The target was DNA polymerase III PolC-type from Corynebacterium, possibly a single domain of it.

Target sequence: MLLDALRYHLDGATSGVDPRLELQPATSVAGSGKRKVGKYVPSLSELLCDEYVCVDFETANRVGGASACQVALVKVRGCEVVDELCTFLRPPEEHIAFEFSHIHGIYRGDVEDAPSWFDIADAVVEFVGDAPVYAHNATFDASVWRGLDRYYFTGTFPERMYCTGRLSRRMLPELVDHRLPTVASYCAPGFVLNHHRADSDALACAHIVAHLQRDRSLHAMLAP

Starting minibinder sequence: GRRRPDFSRWQREVIEVDGRRYEVYWVLRKGEIFGYAEVPVDEDALRVVIAILDDLVRRLRERVPEFFEGVRIEVTARLVERGELKILVRRQ

Predicted starting complex, target first:
Amino acid sequence: MLLDALRYHLDGATSGVDPRLELQPATSVAGSGKRKVGKYVPSLSELLCDEYVCVDFETANRVGGASACQVALVKVRGCEVVDELCTFLRPPEEHIAFEFSHIHGIYRGDVEDAPSWFDIADAVVEFVGDAPVYAHNATFDASVWRGLDRYYFTGTFPERMYCTGRLSRRMLPELVDHRLPTVASYCAPGFVLNHHRADSDALACAHIVAHLQRDRSLHAMLAP
Amino acid sequence: GRRRPDFSRWQREVIEVDGRRYEVYWVLRKGEIFGYAEVPVDEDALRVVIAILDDLVRRLRERVPEFFEGVRIEVTARLVERGELKILVRRQ
């Protein structure tokens, strides 16, 4: 048996309790204040923040969010990687079906004893602090991150999230495409990408941001 | 090897329902309050959860009165099959 949601109000309203309890999690679409999704491109001043974090998620299946099975966070300060948090995640039982193992190489056995998102939520918040967070496809990673927060009630989603894919389309329009391997190869030619590994993909994003910070010839592309 | 979150940065309440004691943890994070408790999933679970939420909210009004000033509050809770009660208290 699972209680999906109890809602009530305290400002003189009646206590609102959902009278129907379910023994299984239900899909809940709470008005969590999700705003315009298209704001994943930083201003120049935001891009030039000395400290930032890069994130990559892998998910067990197409449910997305709560099926996350790996997260990597990479912290950069002064154009140098100064910290990393990479861990497998154990999805909840209703979301632990693995459909993408052929892409990322992660199987159910790899996550059986891993922490859940709830278990690491405080560590994630502490790791990110007030830093802006980048992902190469921020639409995907934001959706996963919000889904984790929605499922676990963790409140870990960053205040500022940006997309290196979109950023590179604006600042490096001449590239043949803006997929992670292409942009990383251009921005960090000595970096060996092990694509679809969260730690390697997050580190690639860190190198991309560092390149864009250092190449002053590109900064006019972000002027308001 | 079942893992519990590190509650060292969370506040702790002990709430009594029908003579049983429940440890209820909570934290203010990014302008919202998140709560956690363990409640056995049985025929009394809904009643126990409602009692916990009512008592927790009463305590929160004492602990963080400014959170409740001048706003509407929404309380949401989810109990999963492992008996993990997760609570979200949000300003509207």
């Amino acid at each position: 048996m699972l209680l999906d949601a109890l809602r009530y109000h305290l400002d003189g309203a009646t206590s609102g309790v959902d009278p129907r309890l379910e023994l299984q999690p239900a899909t809940s679409v709470a008005g969590s204040g999700k705003r315009k999704v298209g704001k994943y491109v930083p201003s120049l001043s935001e891009l030039l923040c000395d400290e930032y974090v890069c994130v990559d998620f892998e998910t067990a299946n197409r449910v997305g969010g709560a099926s996350a099975c790996q997260v990597a966070l990479v912290k950069v300060r002064g154009c140098e990687v100064v910290d990393e948090l990479c861990t497998f995640l154990r999805p909840p039982e209703e979301h632990i079906a693995f459909e993408f193992s052929h892409i990322h190489g992660i199987y159910r056995g790899d996550v059986e004893d891993a922490p859940s998102w709830f278990d690491i939520a405080d560590a994630v918040v502490e790791f990110v602090g007030d830093a802006p967070v980048y992902a190469h496809n921020a639409t995907f990673d934001a959706s996963v991150w919000r889904g984790l927060d929605r499922y676990y009630f963790t409140g870990t989603f960053p205040e500022r999230m940006y997309c290196t894919g979109r950023l590179s389309r604006r600042m490096l329009p001449e590239l043949v495409d803006h997929r992670l391997p292409t942009v990383a190869s251009y921005c960090a030619p000595g970096f060996v990408l092990n694509h679809h590994r969260a730690d390697s993909d997050a580190l690639a994003c860190a190198h991309i941001v560092a390149h864009l910070q250092r190449d002053r010839s590109l900064h006019a592309m972000l002027a308001p | 090897g079942r893992r519990r979150p590190d509650f060292s940065r969370w506040q702790r309440e002990v709430i009594e329902v029908d003579g049983r004691r429940y440890e209820v943890y909570w934290v203010l994070r990014k302008g919202e309050i998140f709560g956690y408790a363990e409640v056995p999933v049985d025929e009394d679970a809904l009643r126990v959860v409602i009692a916990i939420l009512d008592d927790l909210v009463r305590r929160l009004r004492e602990r963080v009165p400014e959170f409740f000033e001048g706003v509407r509050i929404e309380v949401t809770a989810r109990l999963v099959e492992r008996g993990e009660l997760k609570i979200l208290v949000r300003r509207q």

All structures and effects on binding described here were computed predictions rather than measurements.

The first trial changed binder Pro5 to Arg, which in terms of predicted binding was neither a gain nor a loss. This loop proline had rested against target Phe118. Arginine kept that contact and added a salt bridge to target Asp119, while some packing shifted elsewhere. The new charge pair brought no evident net benefit, so the starting sequence remained the working design.

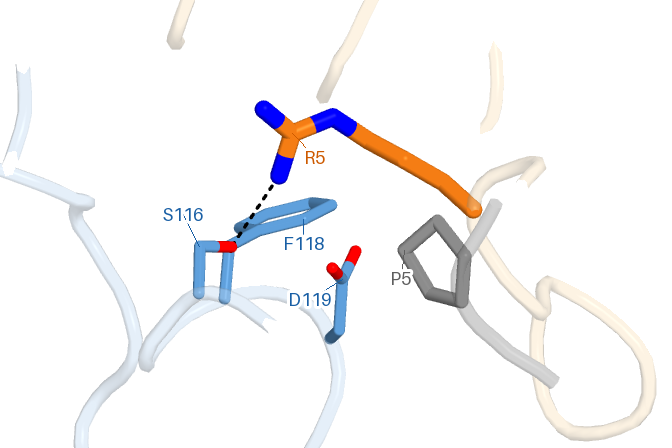
Binder Pro5 to Arg, with the old side chain in gray, the new one in orange, and target Ser116, Phe118 and Asp119 in blue. Throughout, dashed lines are the polar contacts of just the one model drawn; a bond that most other predictions lack is treated as absent in the text.

Predicted affinity for binder Arg29 to Gln was compromised, and the mutation was dropped. From the second strand, arginine had formed a salt bridge with target Asp122, packed against Val125 and Gly155, and hydrogen-bonded to the Thr154 backbone. The shorter, neutral glutamine probably could not replace these interactions, although the variant could not be placed reliably enough to tell.

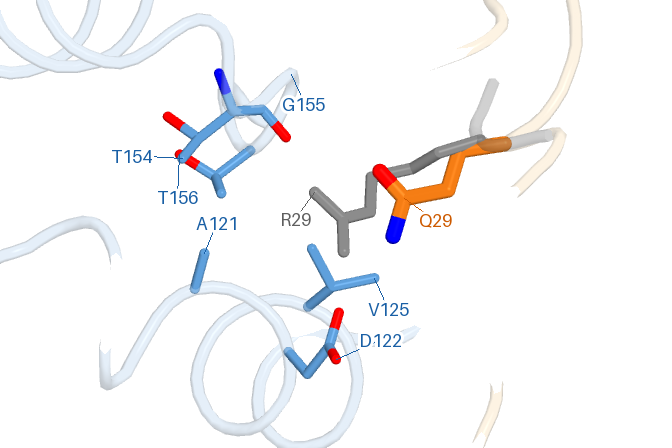
Binder Arg29 to Gln, superimposed on the earlier design's pose, with target residues including Asp122, Val125 and Thr154.

Introduced into the working design, Lys86 to Phe produced a large gain in predicted binding. The lysine, on the binder's fifth strand, had lain against target Tyr152 and Phe153. Phenylalanine retained both and also reached Phe118, while binder Arg78 and Val80 gained packing against target Tyr151. A nonpolar ring plausibly suited this aromatic cluster better than a flexible, charged chain. The mutation was carried forward.

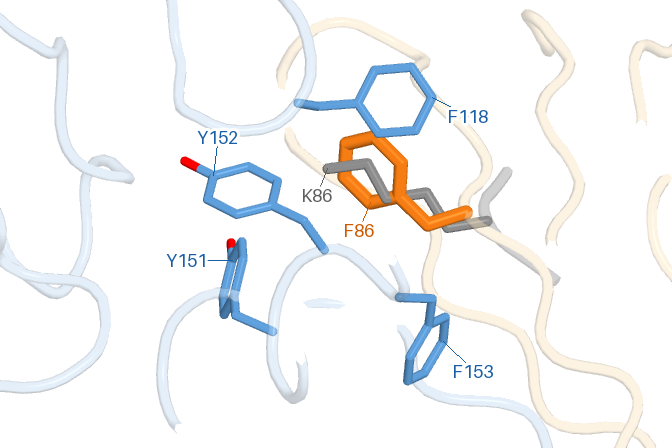
Binder Lys86 to Phe, with target Phe118, Tyr151, Tyr152 and Phe153.

With Phe34 changed to Tyr, the binder was predicted to perform like the working design. Either ring at this third-strand position lay against target Phe153, Thr154 and Gly155. The added hydroxyl found no new partner on that loop, and Phe34 stayed.

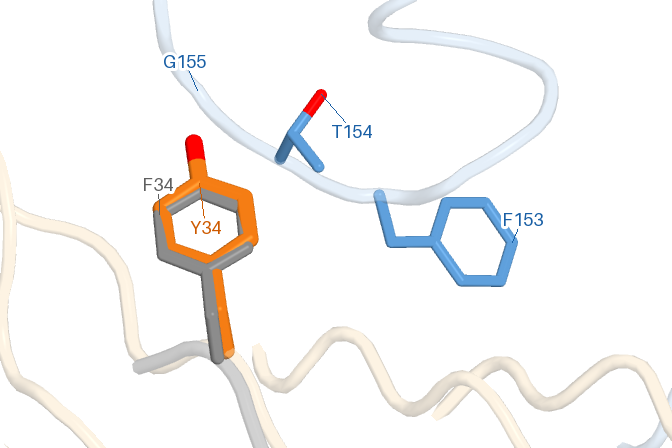
Binder Phe34 to Tyr, with target Phe153, Thr154 and Gly155.

For modelled binding to the target, binder Thr76 to Leu was beneficial. Threonine on the fourth strand had contacted target Phe153, whereas leucine reached Arg7 and Val29 as well. The longer hydrocarbon side chain probably filled space between the target's ring, its valine and the nonpolar stem of its arginine. Leu76 joined Phe86 in the working design.

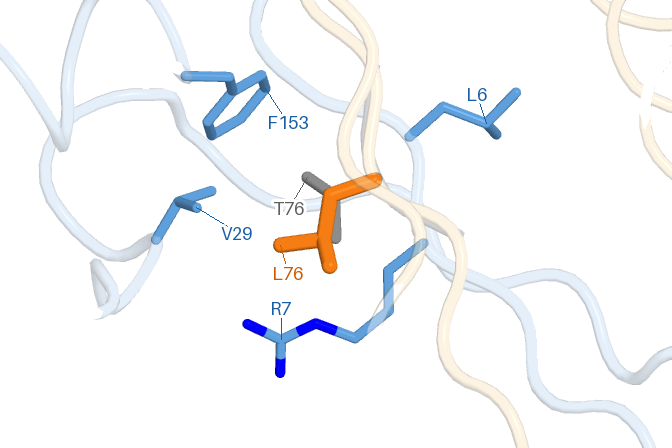
Binder Thr76 to Leu, with the old binder superimposed on the new pose beside target Leu6, Arg7, Val29 and Phe153.

In terms of computed binding, binder Phe34 to Ile left matters unchanged and was not adopted. Isoleucine still met target Phe153 and Thr154 but no longer reached Gly155, and binder Arg9 lost a salt bridge to target Glu126. Together with the tyrosine result, this suggested that packing at position 34 did not require an aromatic ring.

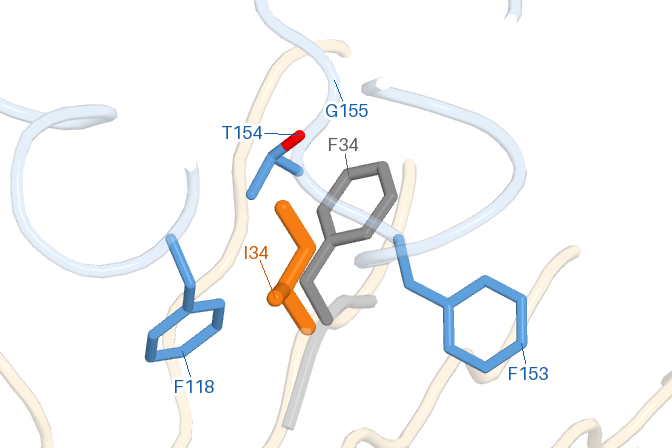
Binder Phe34 to Ile, with target Phe118, Phe153, Thr154 and Gly155.

Expected affinity for binder Arg61 to Leu was unaltered. Arginine, in the first helix, had only grazed the target stretch from Leu10 to Ala13, and leucine made no consistent contact. Elsewhere, binder Arg72 gained a hydrogen bond to target His9, and binder Leu79 lost its packing against target Leu3. Position 61 seemed too peripheral to matter much, and arginine was retained.

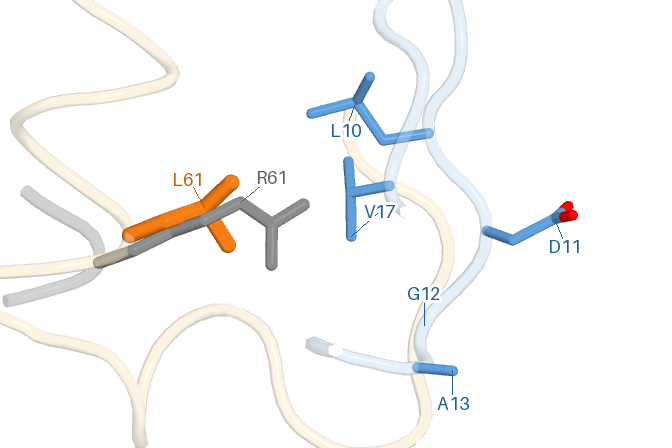
Binder Arg61 to Leu, with target Leu10, Asp11, Gly12, Ala13 and Val17.

Placed in the working design, Leu53 to Met produced no net change in predicted binding. Both side chains extended from the binder's first helix to target Tyr8. Methionine is more flexible but similarly sized and also nonpolar, so it apparently covered the ring about as well. Leucine stayed.

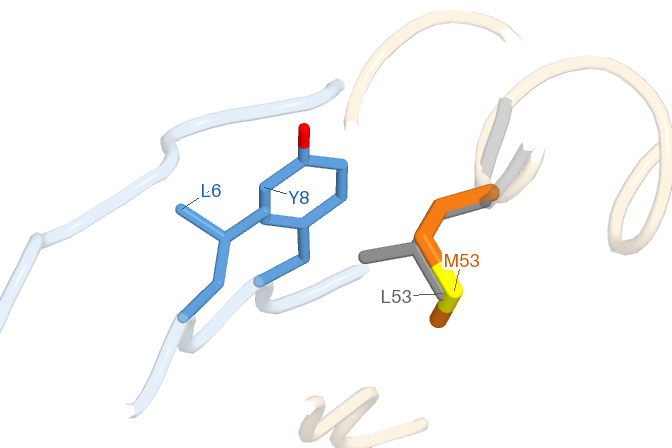
Binder Leu53 to Met, with target Leu6 and Tyr8.

When Asp42 to Met was assessed, the binder matched the working design in predicted binding. The loop aspartate had no stable partner on the target, and methionine merely brushed target Met1. Hydrogen bonds appeared from binder Glu74 to target His9 and from binder Arg90 to the backbone of target Gly31, but brought no evident advantage. The mutation was set aside.

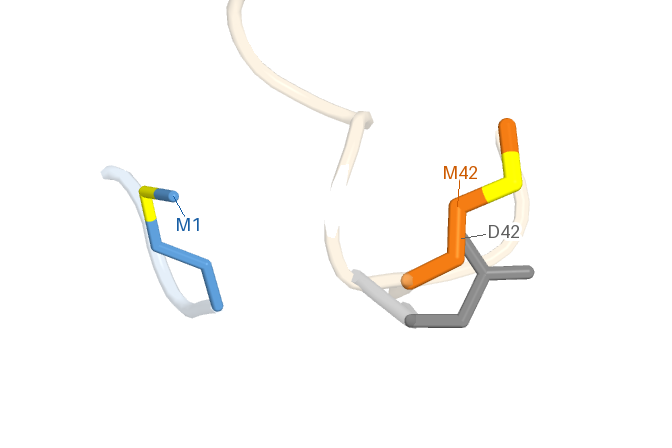
Binder Asp42 to Met, with target Met1.

For predicted binding, binder Trp10 to Tyr was harmful. The loop tryptophan had packed against Phe118 and Asp122 on a target helix and hydrogen-bonded to the aspartate. Tyrosine kept only a glancing contact with Phe118, suggesting that its smaller ring and differently placed donor could not serve both partners. A new hydrogen bond between binder Asp54 and target Tyr8 did not make up the difference, and Trp10 was kept.

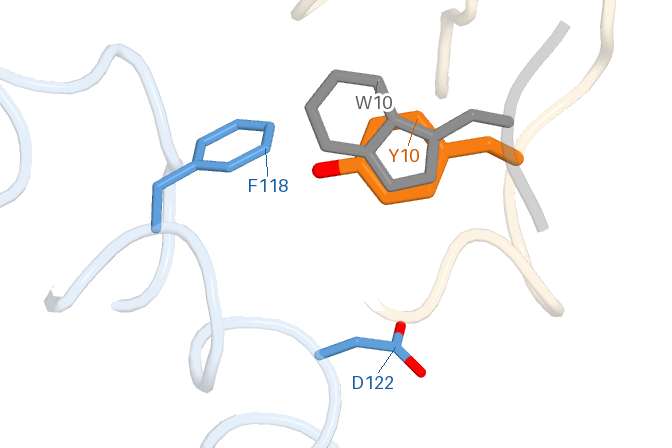
Binder Trp10 to Tyr, with target Phe118 and Asp122.

In terms of modelled binding, binder Arg78 to Glu was a large step backward and was discarded. From the fourth strand, arginine had hydrogen-bonded to the backbones of target Asp4, Arg150 and Tyr151 and packed against Asp4, Ala26 and Tyr151. Glutamate, whose charged side chain cannot donate to backbone carbonyls, only rested on target Phe153. Binder Glu74 also lost its salt bridge with target Arg7, and binder Pro5 its contact with target Asp119.

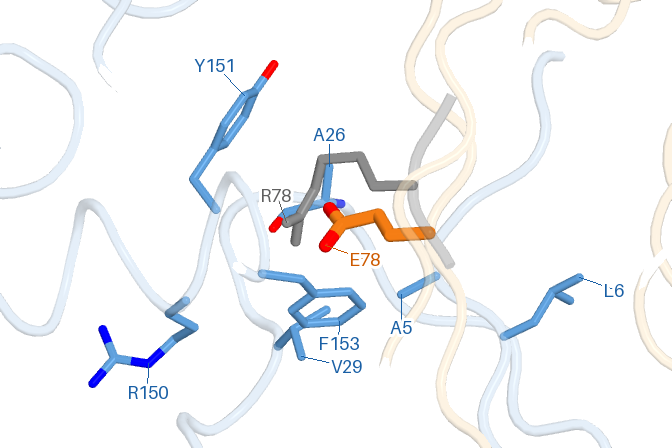
Binder Arg78 to Glu, with target residues including Ala26, Arg150, Tyr151 and Phe153.

Predicted affinity for binder Arg78 to Ala was severely compromised. Alanine likewise contacted only target Phe153, and binder Pro5 again parted from target Asp119. Because a neutral replacement also fared badly, glutamate's negative charge was unlikely to be the whole explanation for the previous trial. The shared cause was more probably the loss of arginine's reach and hydrogen bonds, and Arg78 remained.

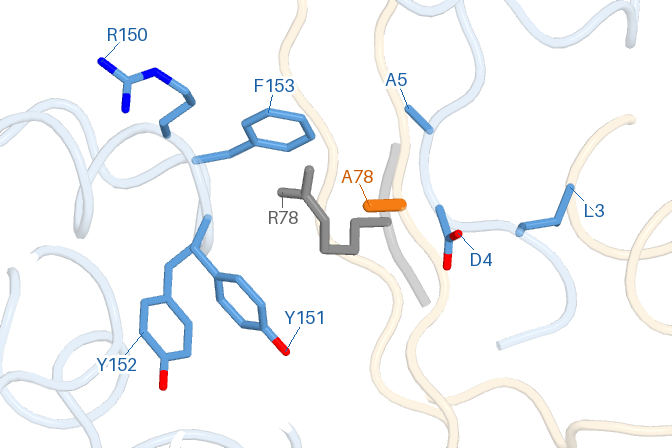
Binder Arg78 to Ala, with target residues including Asp4, Arg150, Tyr151 and Phe153.

Introduced into the working design, Arg72 to Leu made no net difference to computed binding. The fourth-strand arginine had leaned on target His9, while leucine found no lasting contact. That packing therefore appeared dispensable, in contrast to the interactions of binder Arg78 on the same strand. The mutation was not taken up.

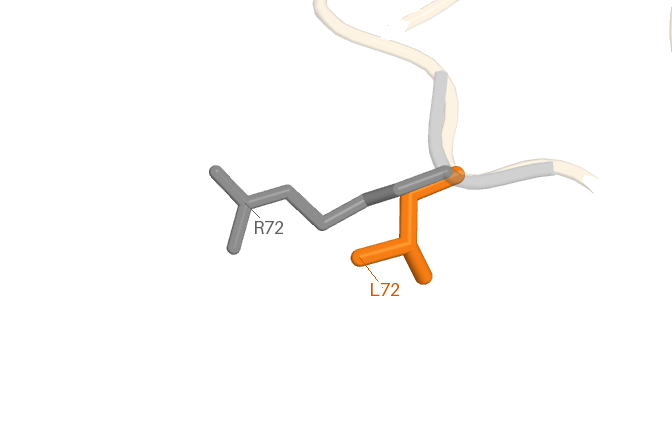
Binder Arg72 to Leu, with the old binder superimposed on the new pose and no target residue near enough to draw.

With Ile87 changed to Arg, the binder was predicted to underperform the working design by a wide margin. Isoleucine on the fifth strand had only skimmed target Phe153, and arginine packed against it more fully. However, neighbouring binder Phe86 lost target Phe118, while binder Leu85 came against target Phe118 and Tyr152. The charged substitution may have shifted the strand and spoiled its fit to the aromatic cluster. Ile87 was retained.

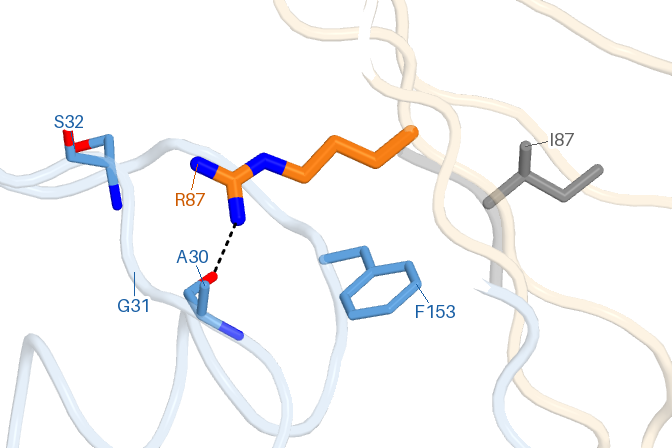
Binder Ile87 to Arg, with target Ala30, Gly31, Ser32 and Phe153.

For expected binding to the target, binder Val71 to Ala was inconsequential. The loop valine had made faint contacts with target Leu10, Asp11 and Gly12, and alanine kept only the one with Gly12. Trimming so marginal a side chain presumably removed little useful packing. The working design kept valine.

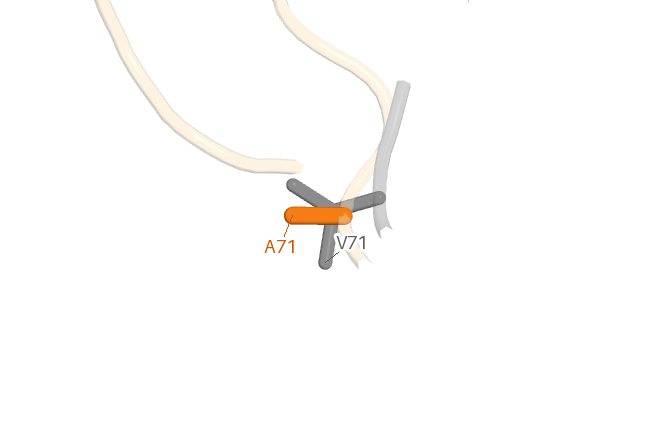
Binder Val71 to Ala, with no target residue close enough to be shown.

In terms of predicted binding, binder Glu81 to Arg was neither an advance nor a setback. The loop glutamate had no persistent target contact in the working design. Arginine packed against target Glu93 and formed a salt bridge with it, while binder Leu46 lost contact with target Leu3. Surface charge pairs compete with water, which may explain why this one earned nothing overall. Glu81 stayed.

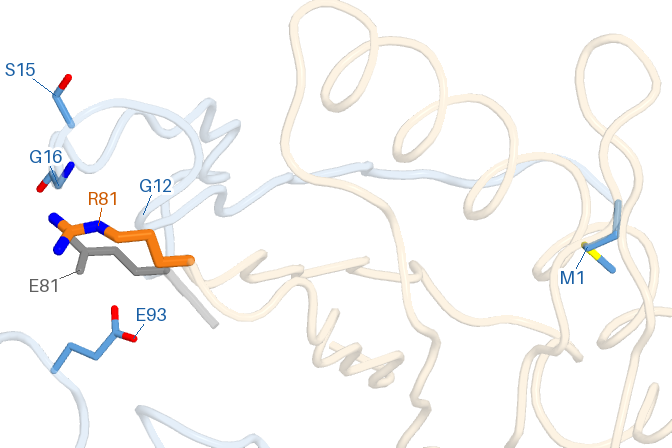
Binder Glu81 to Arg, with target Met1, Gly12, Ser15, Gly16 and Glu93.

Modelled affinity for binder Leu88 to Trp was improved. Both residues packed from the fifth strand against target Phe153, but the broad indole may have covered that ring more effectively. Binder Lys30 also gained a hydrogen bond to the backbone of target Thr156, and binder Glu84 no longer lay near the like charge of target Asp119. Any of these changes could have contributed, and Trp88 entered the working design.

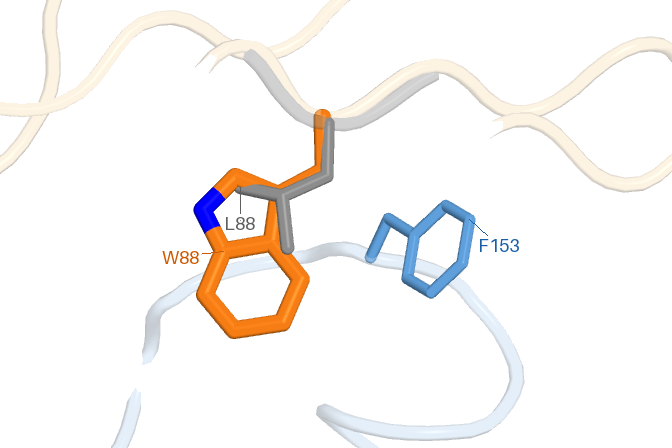
Binder Leu88 to Trp, with target Phe153.

Added to the working design, Asp42 to Pro produced no net change in predicted binding and was not kept. Neither residue engaged the target consistently. As with methionine earlier, this binder loop position seemed to tolerate very different chemistry because it lay at the margin of the interface.

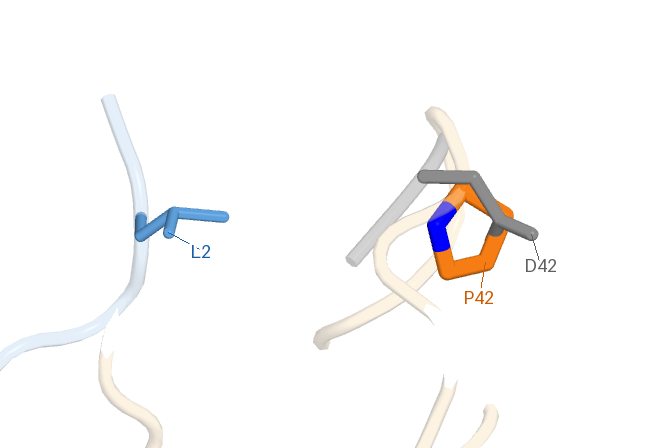
Binder Asp42 to Pro, with target Leu2.

The best design overall combined Lys86 to Phe, Thr76 to Leu and Leu88 to Trp. Its predicted binding was far better than that of the starting design, and its interface was modelled with confidence.

Final sequence: GRRRPDFSRWQREVIEVDGRRYEVYWVLRKGEIFGYAEVPVDEDALRVVIAILDDLVRRLRERVPEFFEGVRIEVLARLVERGELFIWVRRQ

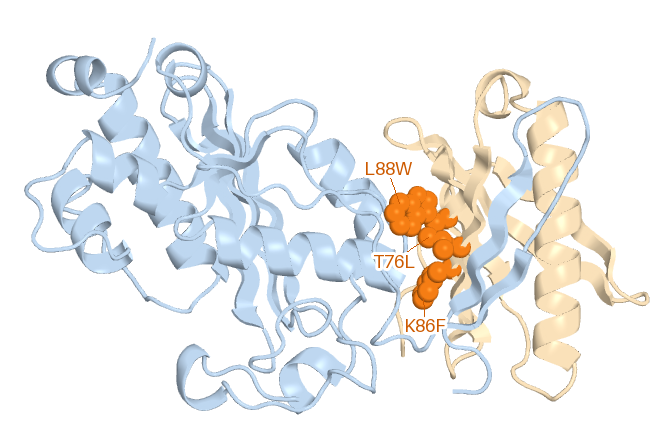
The whole final complex, with the target in pale blue, the binder in pale orange and the side chains that differ from the start as orange spheres.

Against this target, the predictions favored generous nonpolar packing around target Phe153 and the neighbouring Tyr152 and Phe118. The binder supplied it through leucine at position 76, phenylalanine at 86 and tryptophan at 88, while position 34 accepted Phe, Tyr or Ile. Alongside this patch, the backbones of binder Ile73, Val75 and Ala77 paired with those of target Leu10, Tyr8 and Leu6 in both the starting and final designs.

The predictions also favored keeping large hydrogen-bond donors: binder Arg78 for the target backbone at Asp4, Arg150 and Tyr151, binder Arg29 for target Asp122, and binder Trp10 for target Asp122 and Phe118 together. The changes to avoid were smaller replacements at those positions and arginine in place of binder Ile87. New salt bridges from binder loops and substitutions at the rim offered no predicted advantage, whereas every mutation that improved predicted binding placed a larger hydrophobic side chain against target Phe153.